The target was a DUF4440 domain-containing protein from Rhodococcus, with the sequence: MTTPHELRPILDELMEFEPLFHRTRVAMSRDEFDAVVDPEFREIGASGARYTRDYVQSVVERRRLRGEVNDAAELGWRVDRPALSRIAPDTYLVTYRLAQAHRVTERSSIWRFTENRWSVLFHQGTVVESGLEA

The starting binder was a nanobody, numbered sequentially along its chain: ELQLVESGGGLVQAGGSLTVSCAASGDISSFSKTGWSRQAPGKERELVAEIRGGDDIKYADTVKGRFTISRDNAKNTLYLQMNSLKPEDTAMYYCAATRHALFGTDEHWGQGTQVTVSG

Predicted starting complex, target first:
């Protein structure tokens, strides 16, 4: 998948937010989460489990309260092959591969830009199994 | 530091046309959003036209069909062609280039060019 040259600045902006929820030194507060996460947000985990907005918020808040290392770069995670397509007015699909310590996943997020801010609408991970990588 | 310089403003009769230009000191195509806003005396600054991602163009309802925004990346210049001008279009016109960071916005503005529509 190739990102059109004209969309590169938008991809660069969105990759400041990705990996999702892991680009701040400490995990987001409730106010920070609410500022970036759409009211109708939902997530499908890499295992196939479905998560509501409220559940995801509770996970982020728990990580914050425990003082866990949050930043993807500090965790040693790598992002490869970021790509962007505009799928509707003001709405973009971001895809990338995420390498973590013991697994690789393909990630997709849907982002909308309204009122001069980004809001994430959806996130899904998919485990990349050994021997099936192209 | 990106610098934006507007030019081409002036006095024009109602019904006339005018093009304003915005010259950028750097690569204007590297910004996710570029556009024009205007401010009339005693009013808040309002968006006139903007380009996002090179091809996603939006206009204020008050200028649709009369104004055309365009960008020449080779010249690092943003344009606003204004046709069928009305006295209500009288304002200082500002060029802007913007990136939207995680918890803030990196925003650059020119000093503006005055457009005055008489009649």

All structures and effects on binding described here are computational predictions, presumably reasonable but never measured.

For the binder carrying F31M, the predicted association with the target was strongly disfavored relative to the starting design. Phe31 in CDR1 had only grazed the target's Pro9, yet the methionine mutant could not be placed on the target with confidence. So slight a contact did not explain so large a loss.

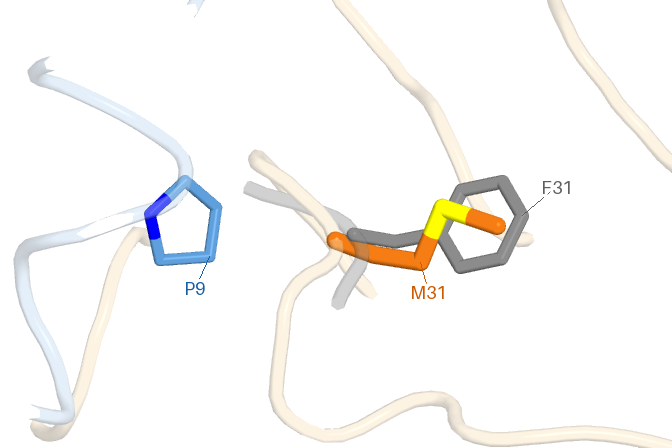
F31M overlaid on the earlier pose near target Pro9, with the old side chain in gray, the new one in orange and the target in blue. Dashes in these pictures mark polar contacts in a single prediction; the discussion ignores those that don't recur across predictions.

After D56M, modelled binding to the target was reduced. Asp56 in CDR2 lay close to the target's Asp90, and removing one of two neighboring negative charges might have been expected to help. The mutant had no reliable binding mode, however, leaving the cause unclear, and the starting design remained the current lead.

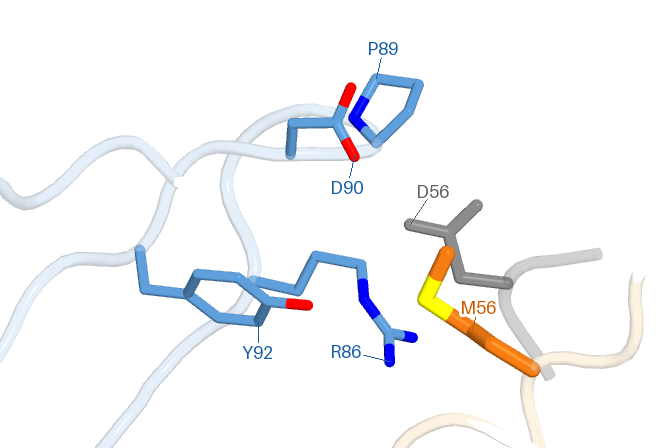
D56M with target Arg86, Pro89, Asp90 and Tyr92.

The S32D+A101H mutant was assessed next, and its computed binding was far weaker than that of the current lead. Ser32 in CDR1 had rested against Pro9 and Ile10 on a target helix and hydrogen-bonded to Glu13, while Ala101 in CDR3 had only brushed target Glu16 and Phe17. No dependable complex emerged. An aspartate beside Glu13 would plausibly be repelled, but the two mutations were not tested separately.

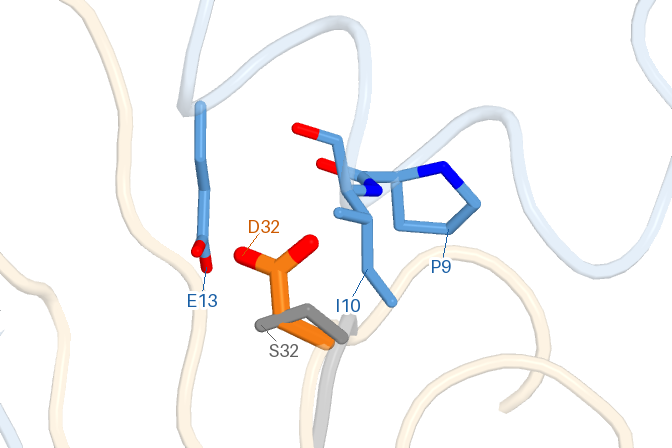
S32D overlaid on the earlier pose, with target Pro9, Ile10 and Glu13.

Once A101K was made, the binder was predicted to grip the target far more tightly, and this mutant became the current lead. Lys101 itself made only marginal contact with target Phe17, so the benefit was probably indirect. The binder's Gly54 gained a backbone-to-backbone hydrogen bond with target Glu6, its Asp55 settled against the same residue, and its His100 gained a further hydrogen bond to target Glu13. In exchange, His100 lost its bond to the backbone of target Asn116, and binder Leu102 left target Arg23.

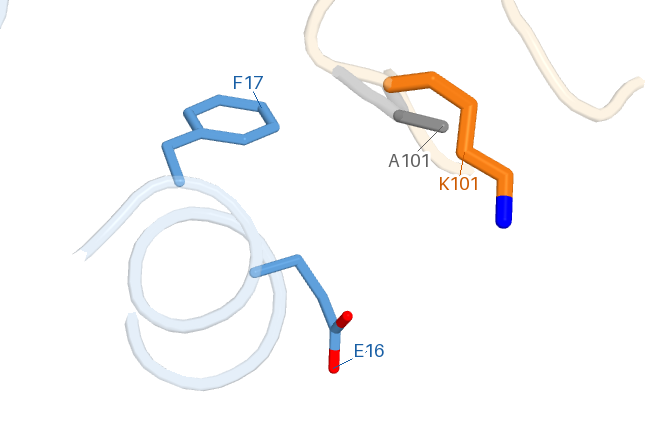
A101K with target Glu16 and Phe17.

With S32G, the modelled association was disfavored relative to the current lead. Ser32 had packed against target Ile10 and bonded to Glu13, whereas glycine merely skimmed the helix. The newly gained bond from binder His100 to Glu13 also disappeared, suggesting that the serine hydroxyl supported a small polar network around this glutamate.

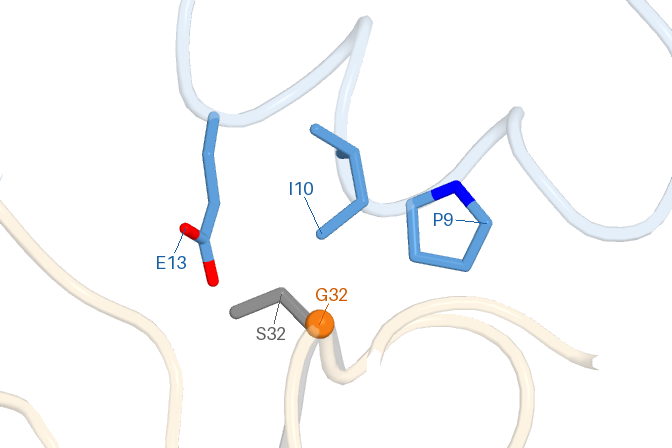
S32G with target Pro9, Ile10 and Glu13.

Predicted binding after S32R+D56K was sharply reduced. On charge alone, arginine might have paired with target Glu13 and lysine with target Asp90, but no trustworthy pose was obtained. Arginine may have been too long for the space that serine occupied, although the loss could not be assigned to either mutation.

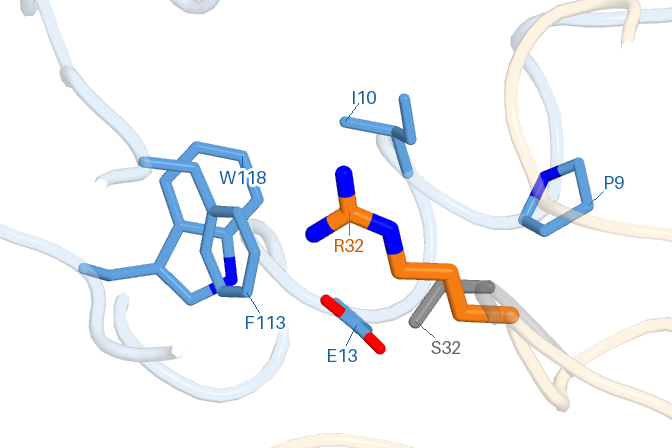
S32R with target Pro9, Ile10, Glu13, Phe113 and Trp118.

In the case of K101R, computed binding was on par with that of the current lead. Where lysine had scarcely reached target Phe17, arginine formed a salt bridge with target Glu16, and another appeared between binder Arg52 and target Asp90. These pairs brought no net advantage, perhaps because surface salt bridges often do little more than repay the cost of displacing water. Lys101 was retained.

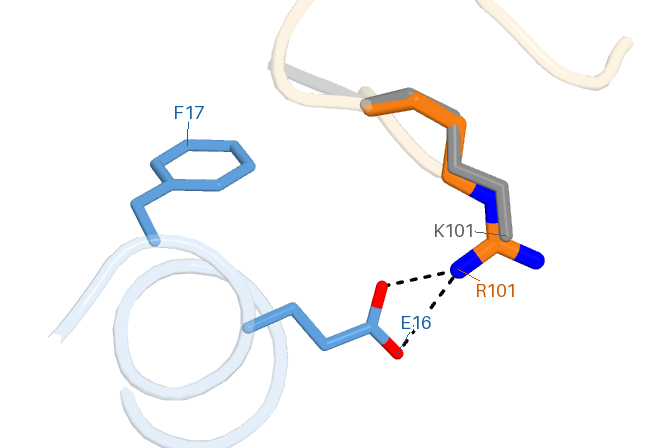
K101R with target Glu16 and Phe17.

With S32Y+R52K in place, the binder was expected to hold the target far more loosely than the current lead did. The mutations replaced the serine bonded to target Glu13 and the CDR2 arginine lying against target Phe113, and the resulting complex was too uncertain to interpret. Crowding by tyrosine was a possible cause, though the shorter side chain at position 52 could also have contributed.

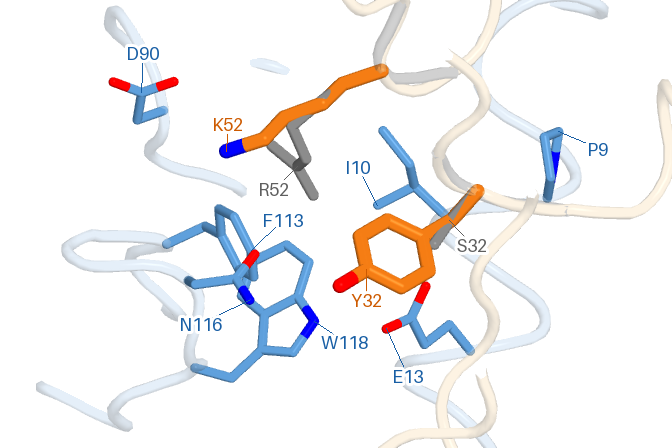
S32Y+R52K overlaid on the earlier pose, with target residues including Ile10, Glu13 and Phe113.

For the binder carrying G53A+D55G, the predicted association was favored over the current lead, and both CDR2 mutations were carried forward. Gly53 had made only glancing contact with target Glu6, Pro9 and Ile10, whereas the alanine methyl group packed against the latter two. Gly55 gave up the aspartate's salt bridge to target Arg86 and its packing against Glu6, but also removed a negative charge from beside that glutamate. Binder Lys58 lost its salt bridge to target Asp90. Better nonpolar fit, reduced repulsion or both presumably outweighed these losses.

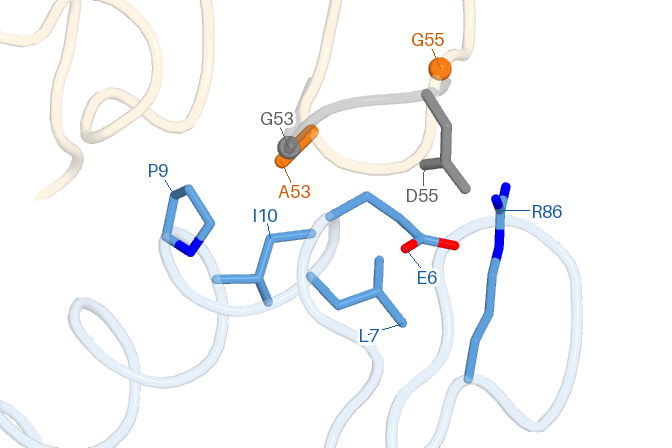
G53A+D55G with target Glu6, Leu7, Pro9, Ile10 and Arg86.

Following R52T+F103H, modelled binding declined. Arg52 had paired with target Asp90 and leaned on Phe113, while threonine hardly reached Asp90 and Tyr92. In CDR3, Phe103 had sat against target Met28, Glu32 and Val36, but the more polar histidine only grazed Arg23 and Thr24. CDR2 also traded contacts with target Glu6 and Pro9 for others with Arg86, Pro89 and Asp90, and binder His100 lost a bond to target Glu13. Poorer packing at either mutated site could have accounted for the result.

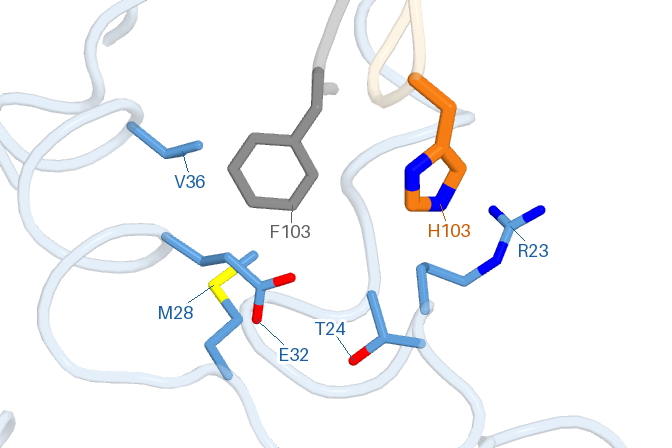
F103H with target Arg23, Thr24, Met28, Glu32 and Val36.

When the F31T+S32N mutant was assessed, its predicted binding was far weaker than that of the current lead. Phe31 had lightly touched target Pro9, and Ser32 had packed against that proline while bonding to target Glu13. Although asparagine can also donate hydrogen bonds, the mutant could not be positioned reliably. Both positions had already been sensitive to single mutations, so either might have been responsible.

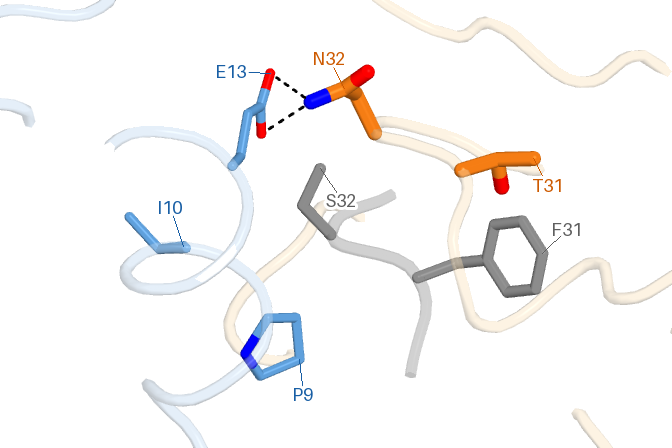
F31T+S32N with target Pro9, Ile10 and Glu13.

Once R52W+T98I was introduced, the binder was computed to grip the target more tightly, and this mutant became the current lead. Trp52 gave up the salt bridge to target Asp90 but extended its packing from Phe113 to Ile10 and Trp118, and hydrogen-bonded to Tyr92. An indole suits such a patch, offering a broad nonpolar face and one hydrogen-bond donor. Position 98 in CDR3 stayed at the fringe of target Glu13, and binder Ser32 lost its packing against target Pro9. The contacts pointed to tryptophan as the likelier contributor, although it was not tested alone.

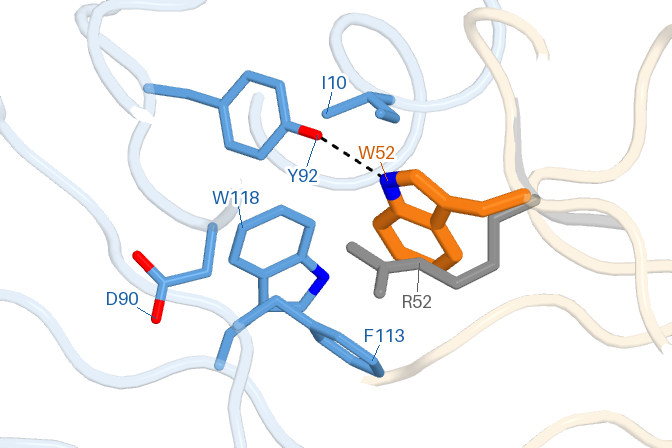
R52W with target Ile10, Asp90, Tyr92, Phe113 and Trp118.

For S32F+W52R, the modelled association was disfavored relative to the current lead. Phe32 packed against target Ile10, Glu13, Phe113 and Trp118, covering much of the patch vacated by tryptophan, but could not reproduce the serine's hydrogen bond. The restored Arg52 kept only the contact with Phe113, and binder Asp56 again lay near target Asp90. An aromatic ring supplied from CDR1 thus seemed an incomplete substitute for the serine and tryptophan together.

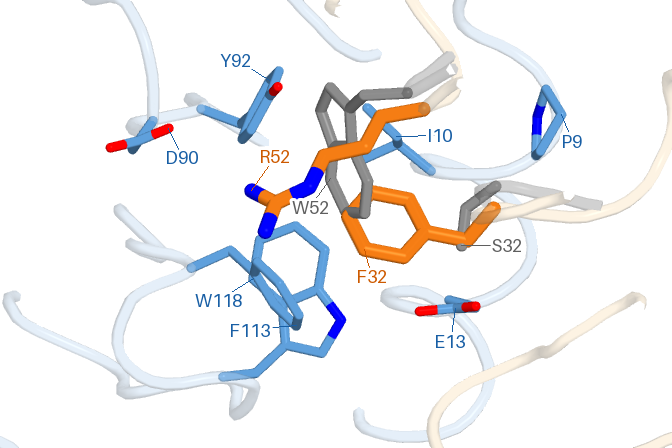
S32F+W52R with target residues including Ile10, Glu13, Tyr92, Phe113 and Trp118.

After D56W+H100N, predicted binding fell steeply. In the current lead, Asp56 formed a salt bridge with target Arg86, which tryptophan exchanged for packing against Pro89. Asn100 in CDR3 kept the same kinds of contact that histidine had made with target Glu13 and Phe113. The lost salt bridge was the more visible change, but a poorer fit without the histidine ring could not be excluded.

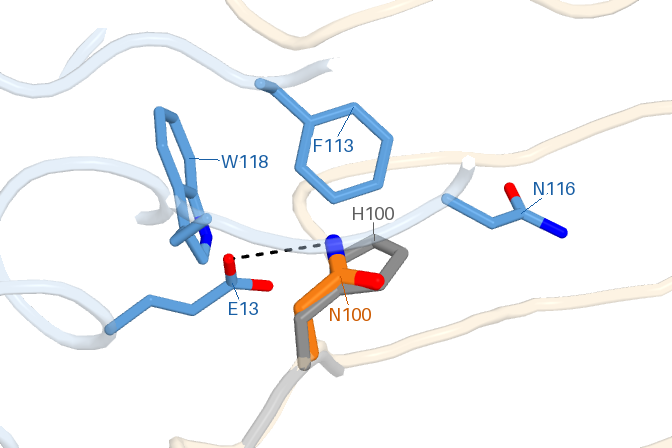
H100N with target Glu13, Phe113, Asn116 and Trp118.

As for the L102K mutant, its computed binding was far weaker than that of the current lead. Leu102 in CDR3 had occupied a hydrophobic surface formed by target Phe17, Met28 and Val36. Lysine lay instead along Glu16, Phe17 and Arg23, bonding to the backbone of Arg23 while approaching its positive charge. Binder Phe103 gained contact with target Thr24, but binder Trp52 lost its hold on target Ile10, Tyr92 and Trp118. A charge at this nonpolar site therefore appeared to disturb the wider interface.

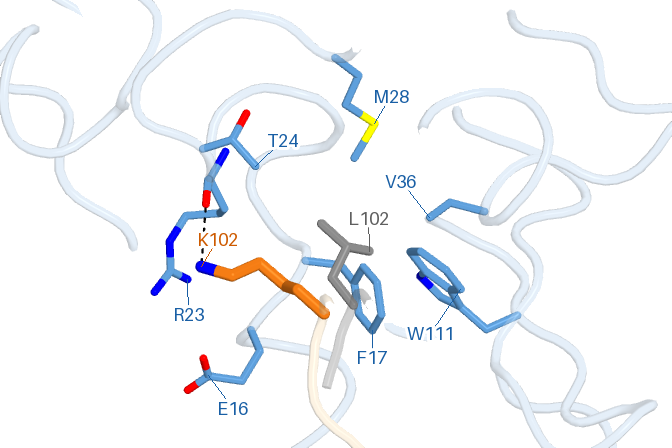
L102K with target residues including Glu16, Phe17, Arg23, Met28 and Val36.

Once L102H+F103G was made, the binder was predicted to hold the target much more loosely than the current lead did. His102 packed against target Phe17 and Thr24 but not Met28 or Val36, and Gly103 made no lasting contact. Neither position now covered those two hydrophobic residues, which probably explained much of the loss.

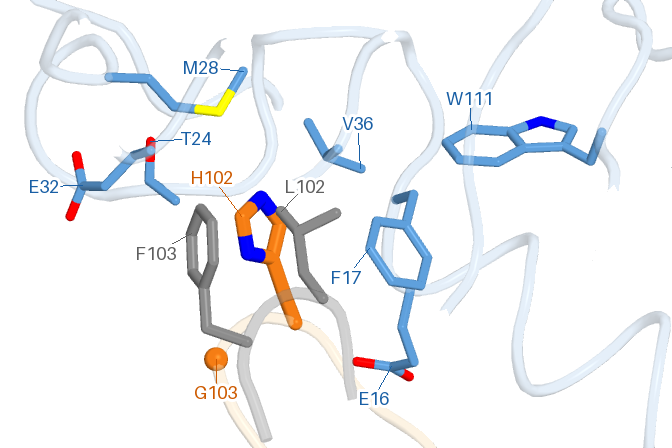
L102H+F103G with target residues including Phe17, Thr24, Met28, Glu32 and Val36.

The highest-ranked design carried R52W+G53A+D55G+T98I+A101K. It had a confidently modelled interface and was predicted to bind far better than the starting nanobody.

Its sequence was: ELQLVESGGGLVQAGGSLTVSCAASGDISSFSKTGWSRQAPGKERELVAEIWAGGDIKYADTVKGRFTISRDNAKNTLYLQMNSLKPEDTAMYYCAAIRHKLFGTDEHWGQGTQVTVSG

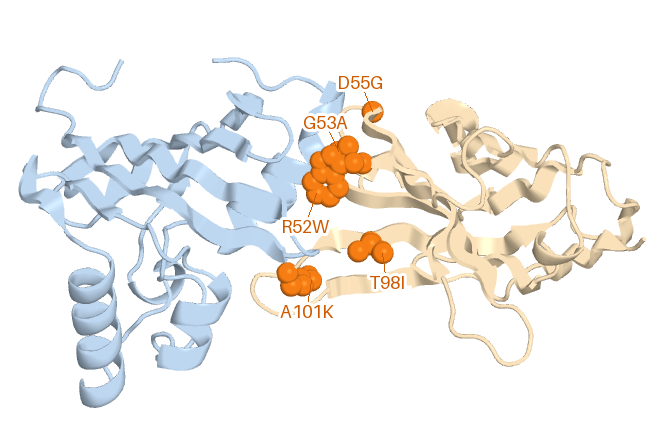
The final complex, with the target in pale blue, the binder in pale orange and the side chains that differ from the start as orange spheres.

Taken together, the predictions favored a binder that covered two hydrophobic areas of the target. One, formed by Ile10, Phe113 and Trp118, accepted a tryptophan at binder position 52 that also bonded to target Tyr92, with a small alanine at position 53 against target Pro9 and Ile10. The other, formed by Phe17, Met28 and Val36, was best served by leucine and phenylalanine at binder positions 102 and 103. Polar contacts surrounded these areas: binder Ser32 and His100 to target Glu13, binder Lys33 to target Asn116, the backbone of binder Gly54 to that of target Glu6, and binder Asp56 to target Arg86. Elsewhere on the binder, the predictions favored lysine or arginine over alanine at position 101, and keeping Phe31 despite its slight contact. They argued against replacing Ser32, exchanging Asp56 for a large hydrophobic residue, or giving up the nonpolar side chains at positions 102 and 103, and they did not reward added salt bridges for their own sake.